# An antibody Fv against a Streptomyces WXG100 protein

The starting design was an antibody Fv set against a helical face of a WXG100 family type VII secretion target from Streptomyces. All structures and binding effects described here were computed, not measured.

Target: MGSYNFDAAQILSQQLTQLEWKLKWLAGVRAQQRRALLGDETSDNWSGPKRHAFEQEFQRGQMALEQLAASAQQTKREVDKATAQARLQG

Starting Fv, each chain numbered sequentially: VH: QVQLVQSGAEVKKPGSSVKVSCKASGGAFGGYVDSWVRQAPGQGLEWMGGILTIFGLPNYAQKFQGRVTITADESTSTAYMELSSLRSEDTAVYYCARDTTPYKPSALDVWGKGTTVTVSS VL: QSVLTQPPSVSAAPGQKVTISCSGSSSSSFGDSMSWYQQLPGTAPKLLIYDDSTRPSGIPDRFSGSKSGTSATLGITGLQTGDEADYYCGTLVFSAGVDVVFGGGTKLTVL

Structure prediction before any mutation:
């Protein structure tokens, strides 16, 4: 109860926001690089099974980044909730 | 408090390129995005792209992808925006801006004074 | 080509209140967090509001922001002649890439 560290909670909350944002930014960078390499969906620079495999691996990476960003956001909400509860007890 | 100091005005011919610099001073290092926003005479604000300065990872607005290159030199705390294949409609004030807000890097709270680029024959 | 729609102009007398709206056409064009910018004539934009309703240090409390659904509002009370400026809403959108979207701007005239 009286040992809640408000300063550490504030820093953690800020770091989780930064992490969420950087993961989303990286997903954007990856999407632009994919577009530059492969062109639009109608382009056939690559075709066939190897392009399909690359697309699946690319999408798995994007999903992982989005899931990590969502997890960081959820953890931040939990930290902020704990901080708010601790303030009500003071 | 960080300040963003931009390079001086430029007059360019159509078909050429321009490279504008934006030096950051007085702020904490790393982790920020430096954005480039332009404003044609009498027009609104238009985001061109940004770069995560510590890692050199740019994102570009789709309209400018292929013509814009945004880079950063961490050792000099300077970001650059280069716009190629200039046309008269690229005449505008070009701003650099940084998001230093504490919780959501979604707002541009520090702005340079702008660099006027005029494209004329 | 802005997907955030603002009225082109608003006006009110000194001491009055004015609101400026900012509407998105879809959820994909209307990000999680809205910001507002003031641009005085001949100057760079200045951040007034971020994260929907938060004022940065140095912005007086007569400036306020709110957001509901795909609509956001900047409120200005106690209007002063020095508030005559262009006002922009802005947001960060994550979709097929990263984009920062501004509204078309609203010219405030203080009469």
């Amino acid at each position: 109860m009286g040992s809640y560290n408000f300063d550490a909670a504030q820093i953690l909350s800020q770091q989780l926001t930064q992490l969420e944002w950087k993961l989303k930014w990286l997903a954007g960078v990856r999407a632009q690089q994919r577009r530059a390499l492969l062109g639009d969906e109608t382009s056939d620079n690559w075709s066939g099974p190897k392009r399909h495999a690359f697309e699946q691996e690319f999408q798995r990476g994007q999903m992982a980044l989005e899931q990590l960003a969502a997890s960081a956001q959820q953890t931040k909400r939990e930290v902020d909730k704990a901080t708010a509860q601790a303030r009500l007890q003071g | 408090q960080v300040q963003l100091v931009q390079s001086g005005a430029e007059v360019k011919k159509p078909g050429s390129s321009v490279k504008v610099s934006c030096k950051a001073s007085g702020g904490a290092f790393g982790g920020y995005v430096d954005s480039w926003v332009r404003q044609a005479p009498g027009q609104g604000l238009e985001w061109m792209g940004g770069i995560l300065t510590i890692f050199g990872l740019p994102n570009y607005a789709q309209k400018f992808q292929g013509r814009v290159t945004i880079t950063a030199d961490e050792s000099t705390s300077t970001a650059y925006m280069e716009l190629s294949s200039l046309r008269s409609e690229d005449t505008a004030v070009y701003y650099c801006a940084r998001d230093t807000t504490p919780y959501k890097p979604s707002a541009l709270d520090v702005w340079g004074k702008g660099t006027t680029v005029t494209v004329s024959s | 080509q802005s997907v955030l729609t603002q009225p082109p102009s608003v006006s009110a007398a000194p001491g009055q209140k004015v609101t400026i709206s900012c509407s998105g056409s879809s959820s994909s064009s209307f990000g999680d967090s809205m910001s507002w910018y003031q641009q005085l004539p001949g100057t760079a934009p200045k951040l007034l509001i971020y994260d929907d309703s938060t004022r940065p240090s140095g912005i007086p409390d007569r400036f306020s922001g709110s957001k509901s659904g795909t609509s956001a509002t900047l409120g200005i009370t106690g209007l002063q002649t020095g508030d005559e400026a262009d006002y922009y809403c802005g947001t960060l959108v994550f979709s097929a890439g990263v984009d920062v979207v501004f509204g078309g701007g609203t010219k405030l005239t203080v009469l």

The Fv gathered around target W21 and W25. Heavy-chain V33 touched both, with heavy-chain P105 and light-chain L92 against W21, and heavy-chain L52 and light-chain V98 against W25. Heavy-chain CDR-H2 hydrogen-bonded along the helix from W25 to Q32, while light-chain D32 formed a salt bridge with target K24.

## CDR-H2 and the neighbouring loops

The first variant made the substitution heavy-chain L57→I. The leucine had lain against target V29 and hydrogen-bonded to W25 through its backbone. Predicted binding fell sharply, and the complex could not be placed reliably. Isoleucine branches close to the main chain, which may have disturbed that bond.

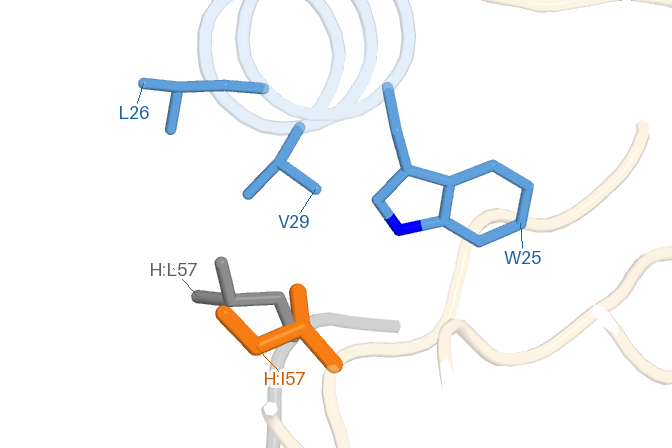
Heavy-chain L57→I beside target W25, L26 and V29, with the old side chain gray, the new one orange and target residues blue. In every panel, a dashed line is a polar contact in that particular model; the description keeps to bonds found in a majority of the models.

Light-chain A96→S replaced an alanine that grazed target A31 and R35. The modelled interaction stayed about level. The serine's backbone bonded to R35, but heavy-chain Q65 lost contact with Q32, perhaps offsetting the gain. The starting design remained the running best.

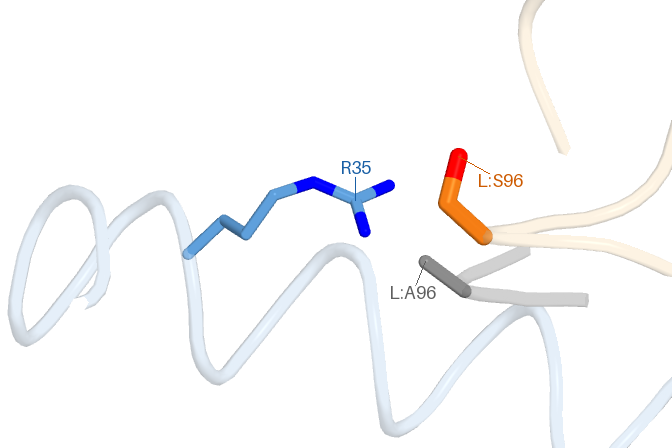
Light-chain A96→S beside target R35.

Next came heavy-chain V33→D, P58→T and Y103→F. V33 had touched both tryptophans, P58 had brushed W25, V29 and Q32, and Y103 had rested on Q14. The combination was predicted to diminish binding greatly, leaving no dependable arrangement. Burying a carboxylate against tryptophans is a plausible cost, though it was not tested alone.

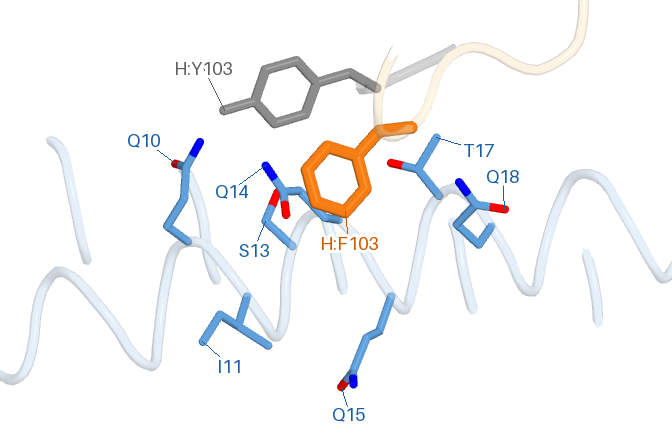
Heavy-chain Y103→F, laid onto the earlier design's pose, near target Q14, T17 and Q18.

Heavy-chain L52→K and Y103→D were then combined with L57→I, altering residues that met target W25, Q14 and V29. The modelled interaction became much weaker and its geometry uncertain. L57→I could account for this by itself, so little was learned about the new charges.

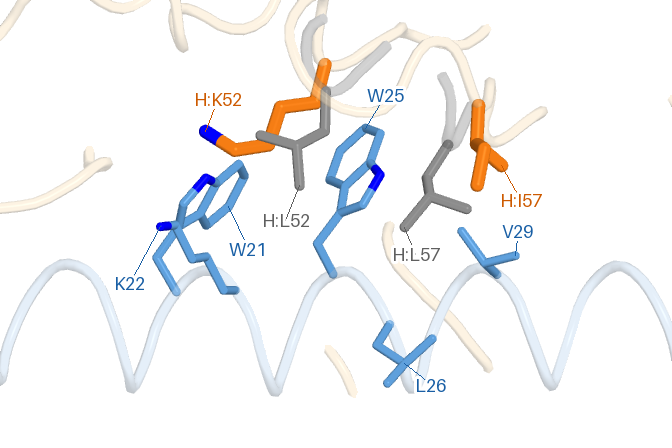
Heavy-chain L57→I and L52→K near target W21, K22, W25 and V29.

Another variant paired heavy-chain N59→W with P102→N. N59 had hydrogen-bonded to Q32 and to the backbone of W25 and V29, while lying close over G28; P102 had no lasting contact. Binding was predicted to drop steeply, with no convincing placement. An indole probably could not reproduce the amide's bonds in that space.

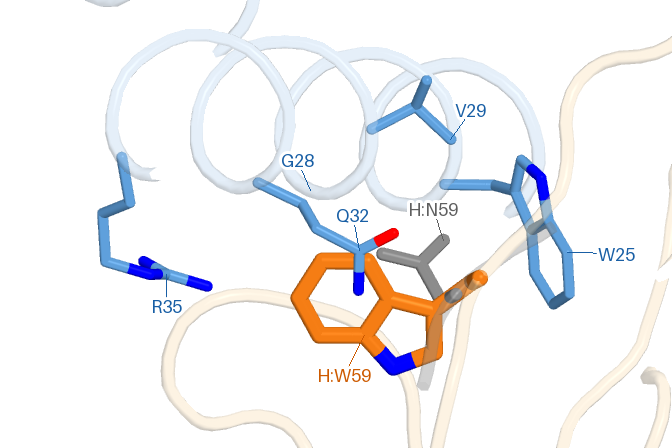
Heavy-chain N59→W beside target W25, G28, V29 and Q32.

Heavy-chain N59→T, P102→V and Y103→K changed the same asparagine and proline, along with the tyrosine on target Q14. This set was predicted to diminish binding, and its orientation was unresolved. Loss of the amide was again a possible cause.

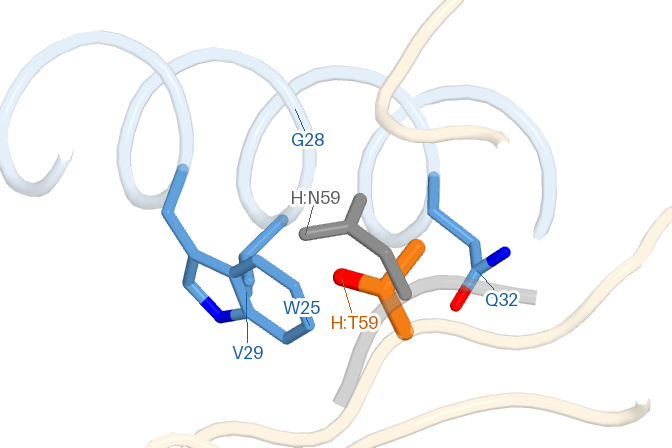
Heavy-chain N59→T beside target W25, G28, V29 and Q32.

In heavy-chain G50→S with L57→P, a glycine skimming target W25 changed alongside the leucine bonded to it. The modelled interaction got far weaker, and no trustworthy complex emerged. Proline lacks a backbone NH and constrains the loop, while serine may have crowded W25; either could have contributed.

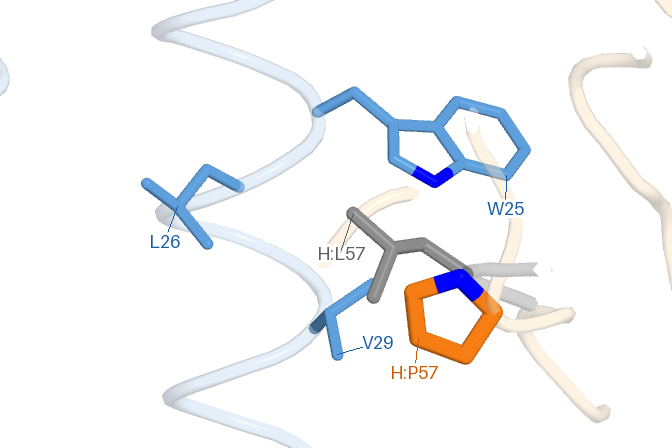
Heavy-chain L57→P near target W25, L26 and V29.

Heavy-chain L57→A, P58→A and Y103→T trimmed the leucine on V29, its lightly contacting neighbour and the tyrosine on Q14. Predicted binding was essentially unchanged. A57 kept both the backbone bond to W25 and the V29 contact, while T103 only brushed T17 and Q18. Position 57 therefore seemed to depend more on backbone geometry than on hydrophobic bulk.

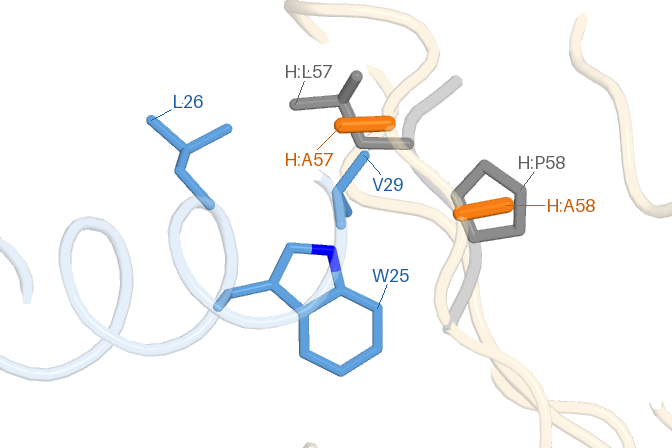
Heavy-chain L57→A and P58→A near target W25, L26 and V29.

Heavy-chain N59→T was then tried alone, replacing the amide that linked target W25, V29 and Q32. It was predicted to diminish binding severely, and the Fv found no reliable seat. Threonine is polar, but probably too short to make the same bonds. The starting design was still the running best.

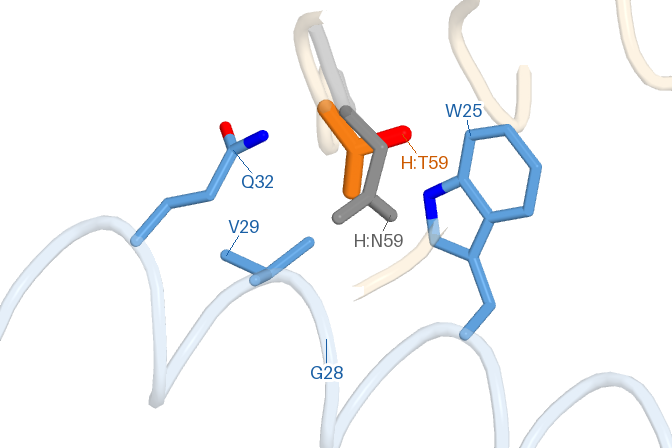
The single substitution heavy-chain N59→T near target W25, G28, V29 and Q32.

## CDR-L3 and the tryptophan patch

Light-chain G97→D put a side chain where glycine had just reached target G28. The modelled interaction got stronger, and this variant became the running best. D97 formed a salt bridge with R35, the likeliest source of the gain. Heavy-chain L52 also reached W21 as light-chain L92 left it, and heavy-chain Q65 bonded to the Q32 backbone.

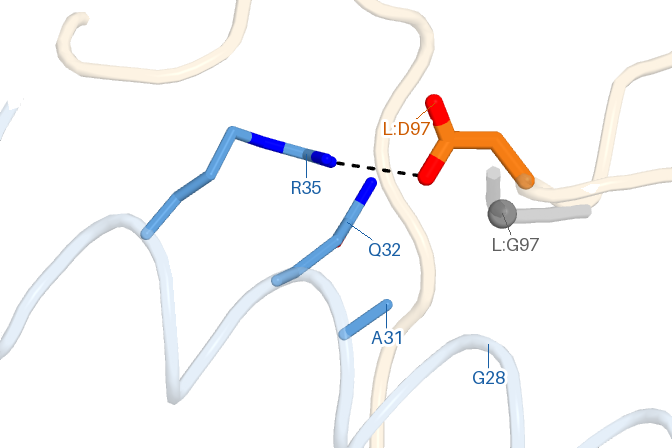
Light-chain G97→D beside target G28, A31, Q32 and R35.

On that background came heavy-chain L52→F and Y103→K with light-chain F94→L. L52 had touched target W21, K22 and W25, Y103 had touched Q14, and F94 had touched K24. Together they were predicted to diminish binding. F52 kept the same partners, K103 made a backbone bond to Q18, and L94 met W21 and K24, so the contacts did not explain the loss.

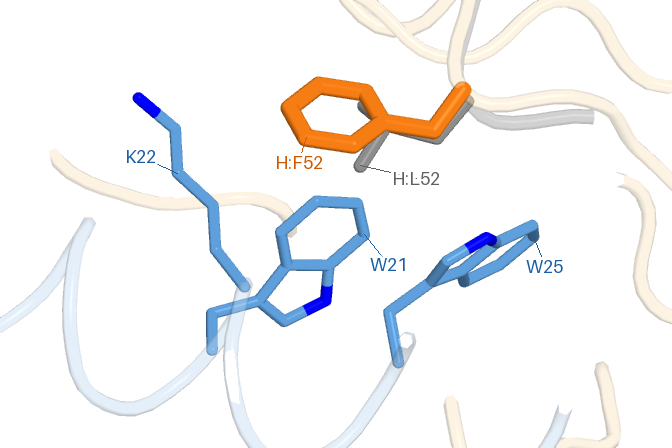
Heavy-chain L52→F beside target W21, K22 and W25.

## CDR-H3 and CDR-H2

Heavy-chain Y103→F and K104→Q altered residues resting on target Q14 and T17, respectively. The modelled interaction hardly moved, and neither was kept. F103 stayed on Q14 while Q104 made no lasting contact, suggesting that neither the hydroxyl nor the lysine's charge was essential.

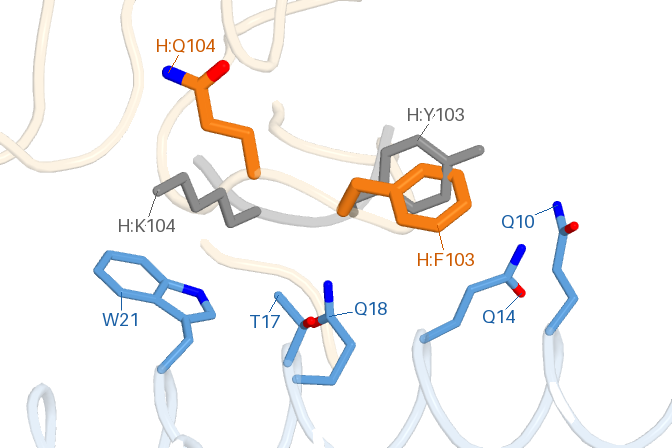
Heavy-chain Y103→F and K104→Q near target Q14, T17, Q18 and W21.

Heavy-chain P58→A was paired with T101→R. The proline had brushed target W25, V29 and Q32, and the threonine had no steady partner. The pair was predicted to boost binding and joined D97 in the running best. Neither new residue added contacts, but heavy-chain Y103 gained a backbone bond to W21 and light-chain F94 reached both tryptophans. The benefit may have come from loops settling differently, and could not be assigned to either substitution.

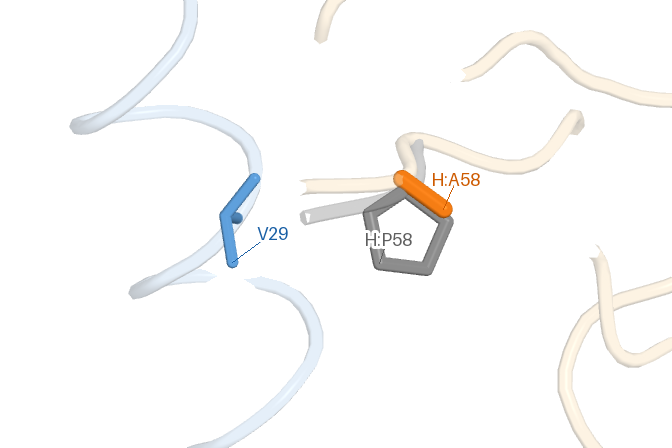
Heavy-chain P58→A near target V29.

Heavy-chain L52→M, F55→Y and K104→A followed. L52 had lain against target W21 and W25, F55 had grazed K22, and K104 had touched T17 and W21. The modelled interaction grew stronger, and all three were carried forward. M52 met K22 and W25, Y55 pressed against K22, and A104 stayed on W21. Heavy-chain R101, Y103 and P105 gained contacts with W21, K22 and W25, respectively, although Y103's bond to W21 and some other tryptophan contacts were lost. Flexible methionine and a smaller residue at 104 may have let the loops close around K22, but their contributions were not separated.

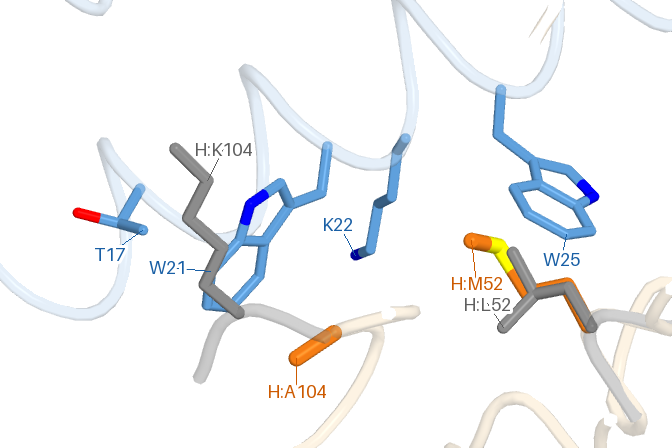
Heavy-chain L52→M and K104→A near target T17, W21, K22 and W25.

## The light-chain rim

Light-chain A96→G removed a methyl group that grazed target A31. Predicted binding held about steady, so the alanine stayed. G96 brushed A27, G28, A31 and E66, and light-chain F94 reached A27 and E66. Light-chain D32, however, came near the like-charged E20, possibly cancelling any benefit.

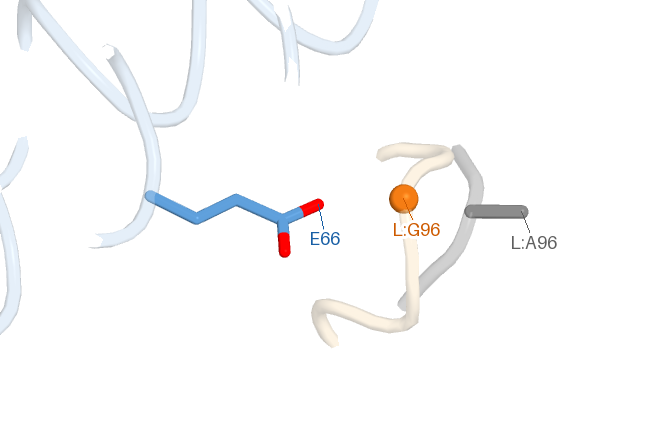
Light-chain A96→G near target E66.

Light-chain G31→L enlarged a residue with no steady target contact. It made no appreciable difference to the modelled interaction and was not kept. The leucine also stayed clear of the target, presumably leaving its extra surface unused.

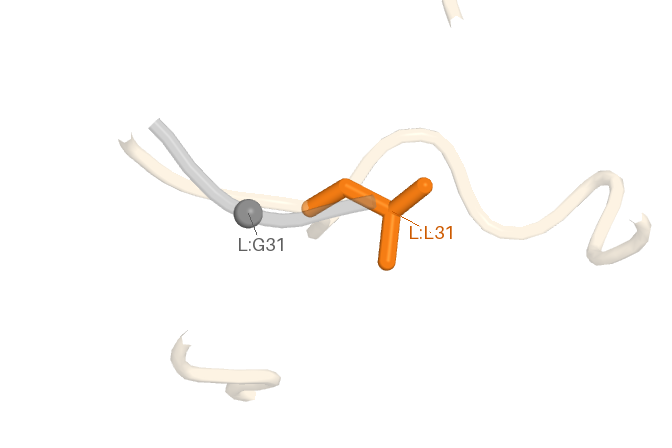
Light-chain G31→L, with no target residue close enough to be drawn.

## What this surface wants

The best design carried heavy-chain L52→M, F55→Y, P58→A, T101→R and K104→A, plus light-chain G97→D. It was predicted to bind far more strongly than the start, with moderate confidence in the modelled interface.

Final Fv: VH: QVQLVQSGAEVKKPGSSVKVSCKASGGAFGGYVDSWVRQAPGQGLEWMGGIMTIYGLANYAQKFQGRVTITADESTSTAYMELSSLRSEDTAVYYCARDTRPYAPSALDVWGKGTTVTVSS VL: QSVLTQPPSVSAAPGQKVTISCSGSSSSSFGDSMSWYQQLPGTAPKLLIYDDSTRPSGIPDRFSGSKSGTSATLGITGLQTGDEADYYCGTLVFSADVDVVFGGGTKLTVL

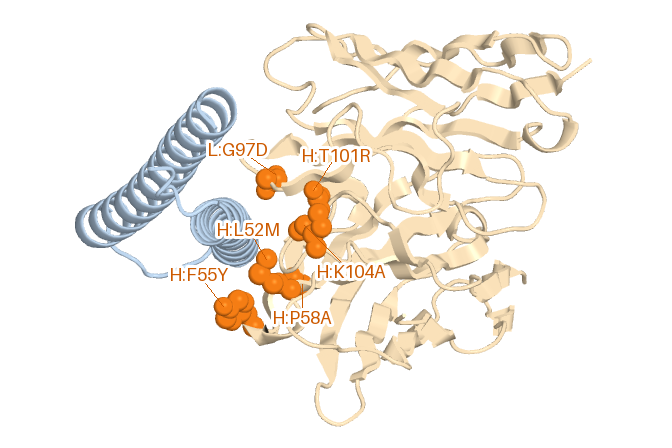
The final complex, with the target pale blue, the binder pale orange and side chains that differ from the start as orange spheres.

The predictions favor largely nonpolar cover for target W21 and W25, supplied by heavy-chain V33, M52, A104 and P105 and light-chain F94 and V98. They favor asparagine at heavy-chain 59 for bonding to the helix backbone, and leucine or alanine at 57 to preserve the bond to W25. An acid at light-chain 97 suited target R35, and heavy-chain M52, Y55 and Y103 together made a favorable setting for K22.

The predictions argue against replacing heavy-chain N59 or putting isoleucine at 57. Proline at 57 and charges at heavy-chain 33 or 52 also look risky, though these appeared only in combinations. Changes at light-chain 31 and 96 offered no predicted gain.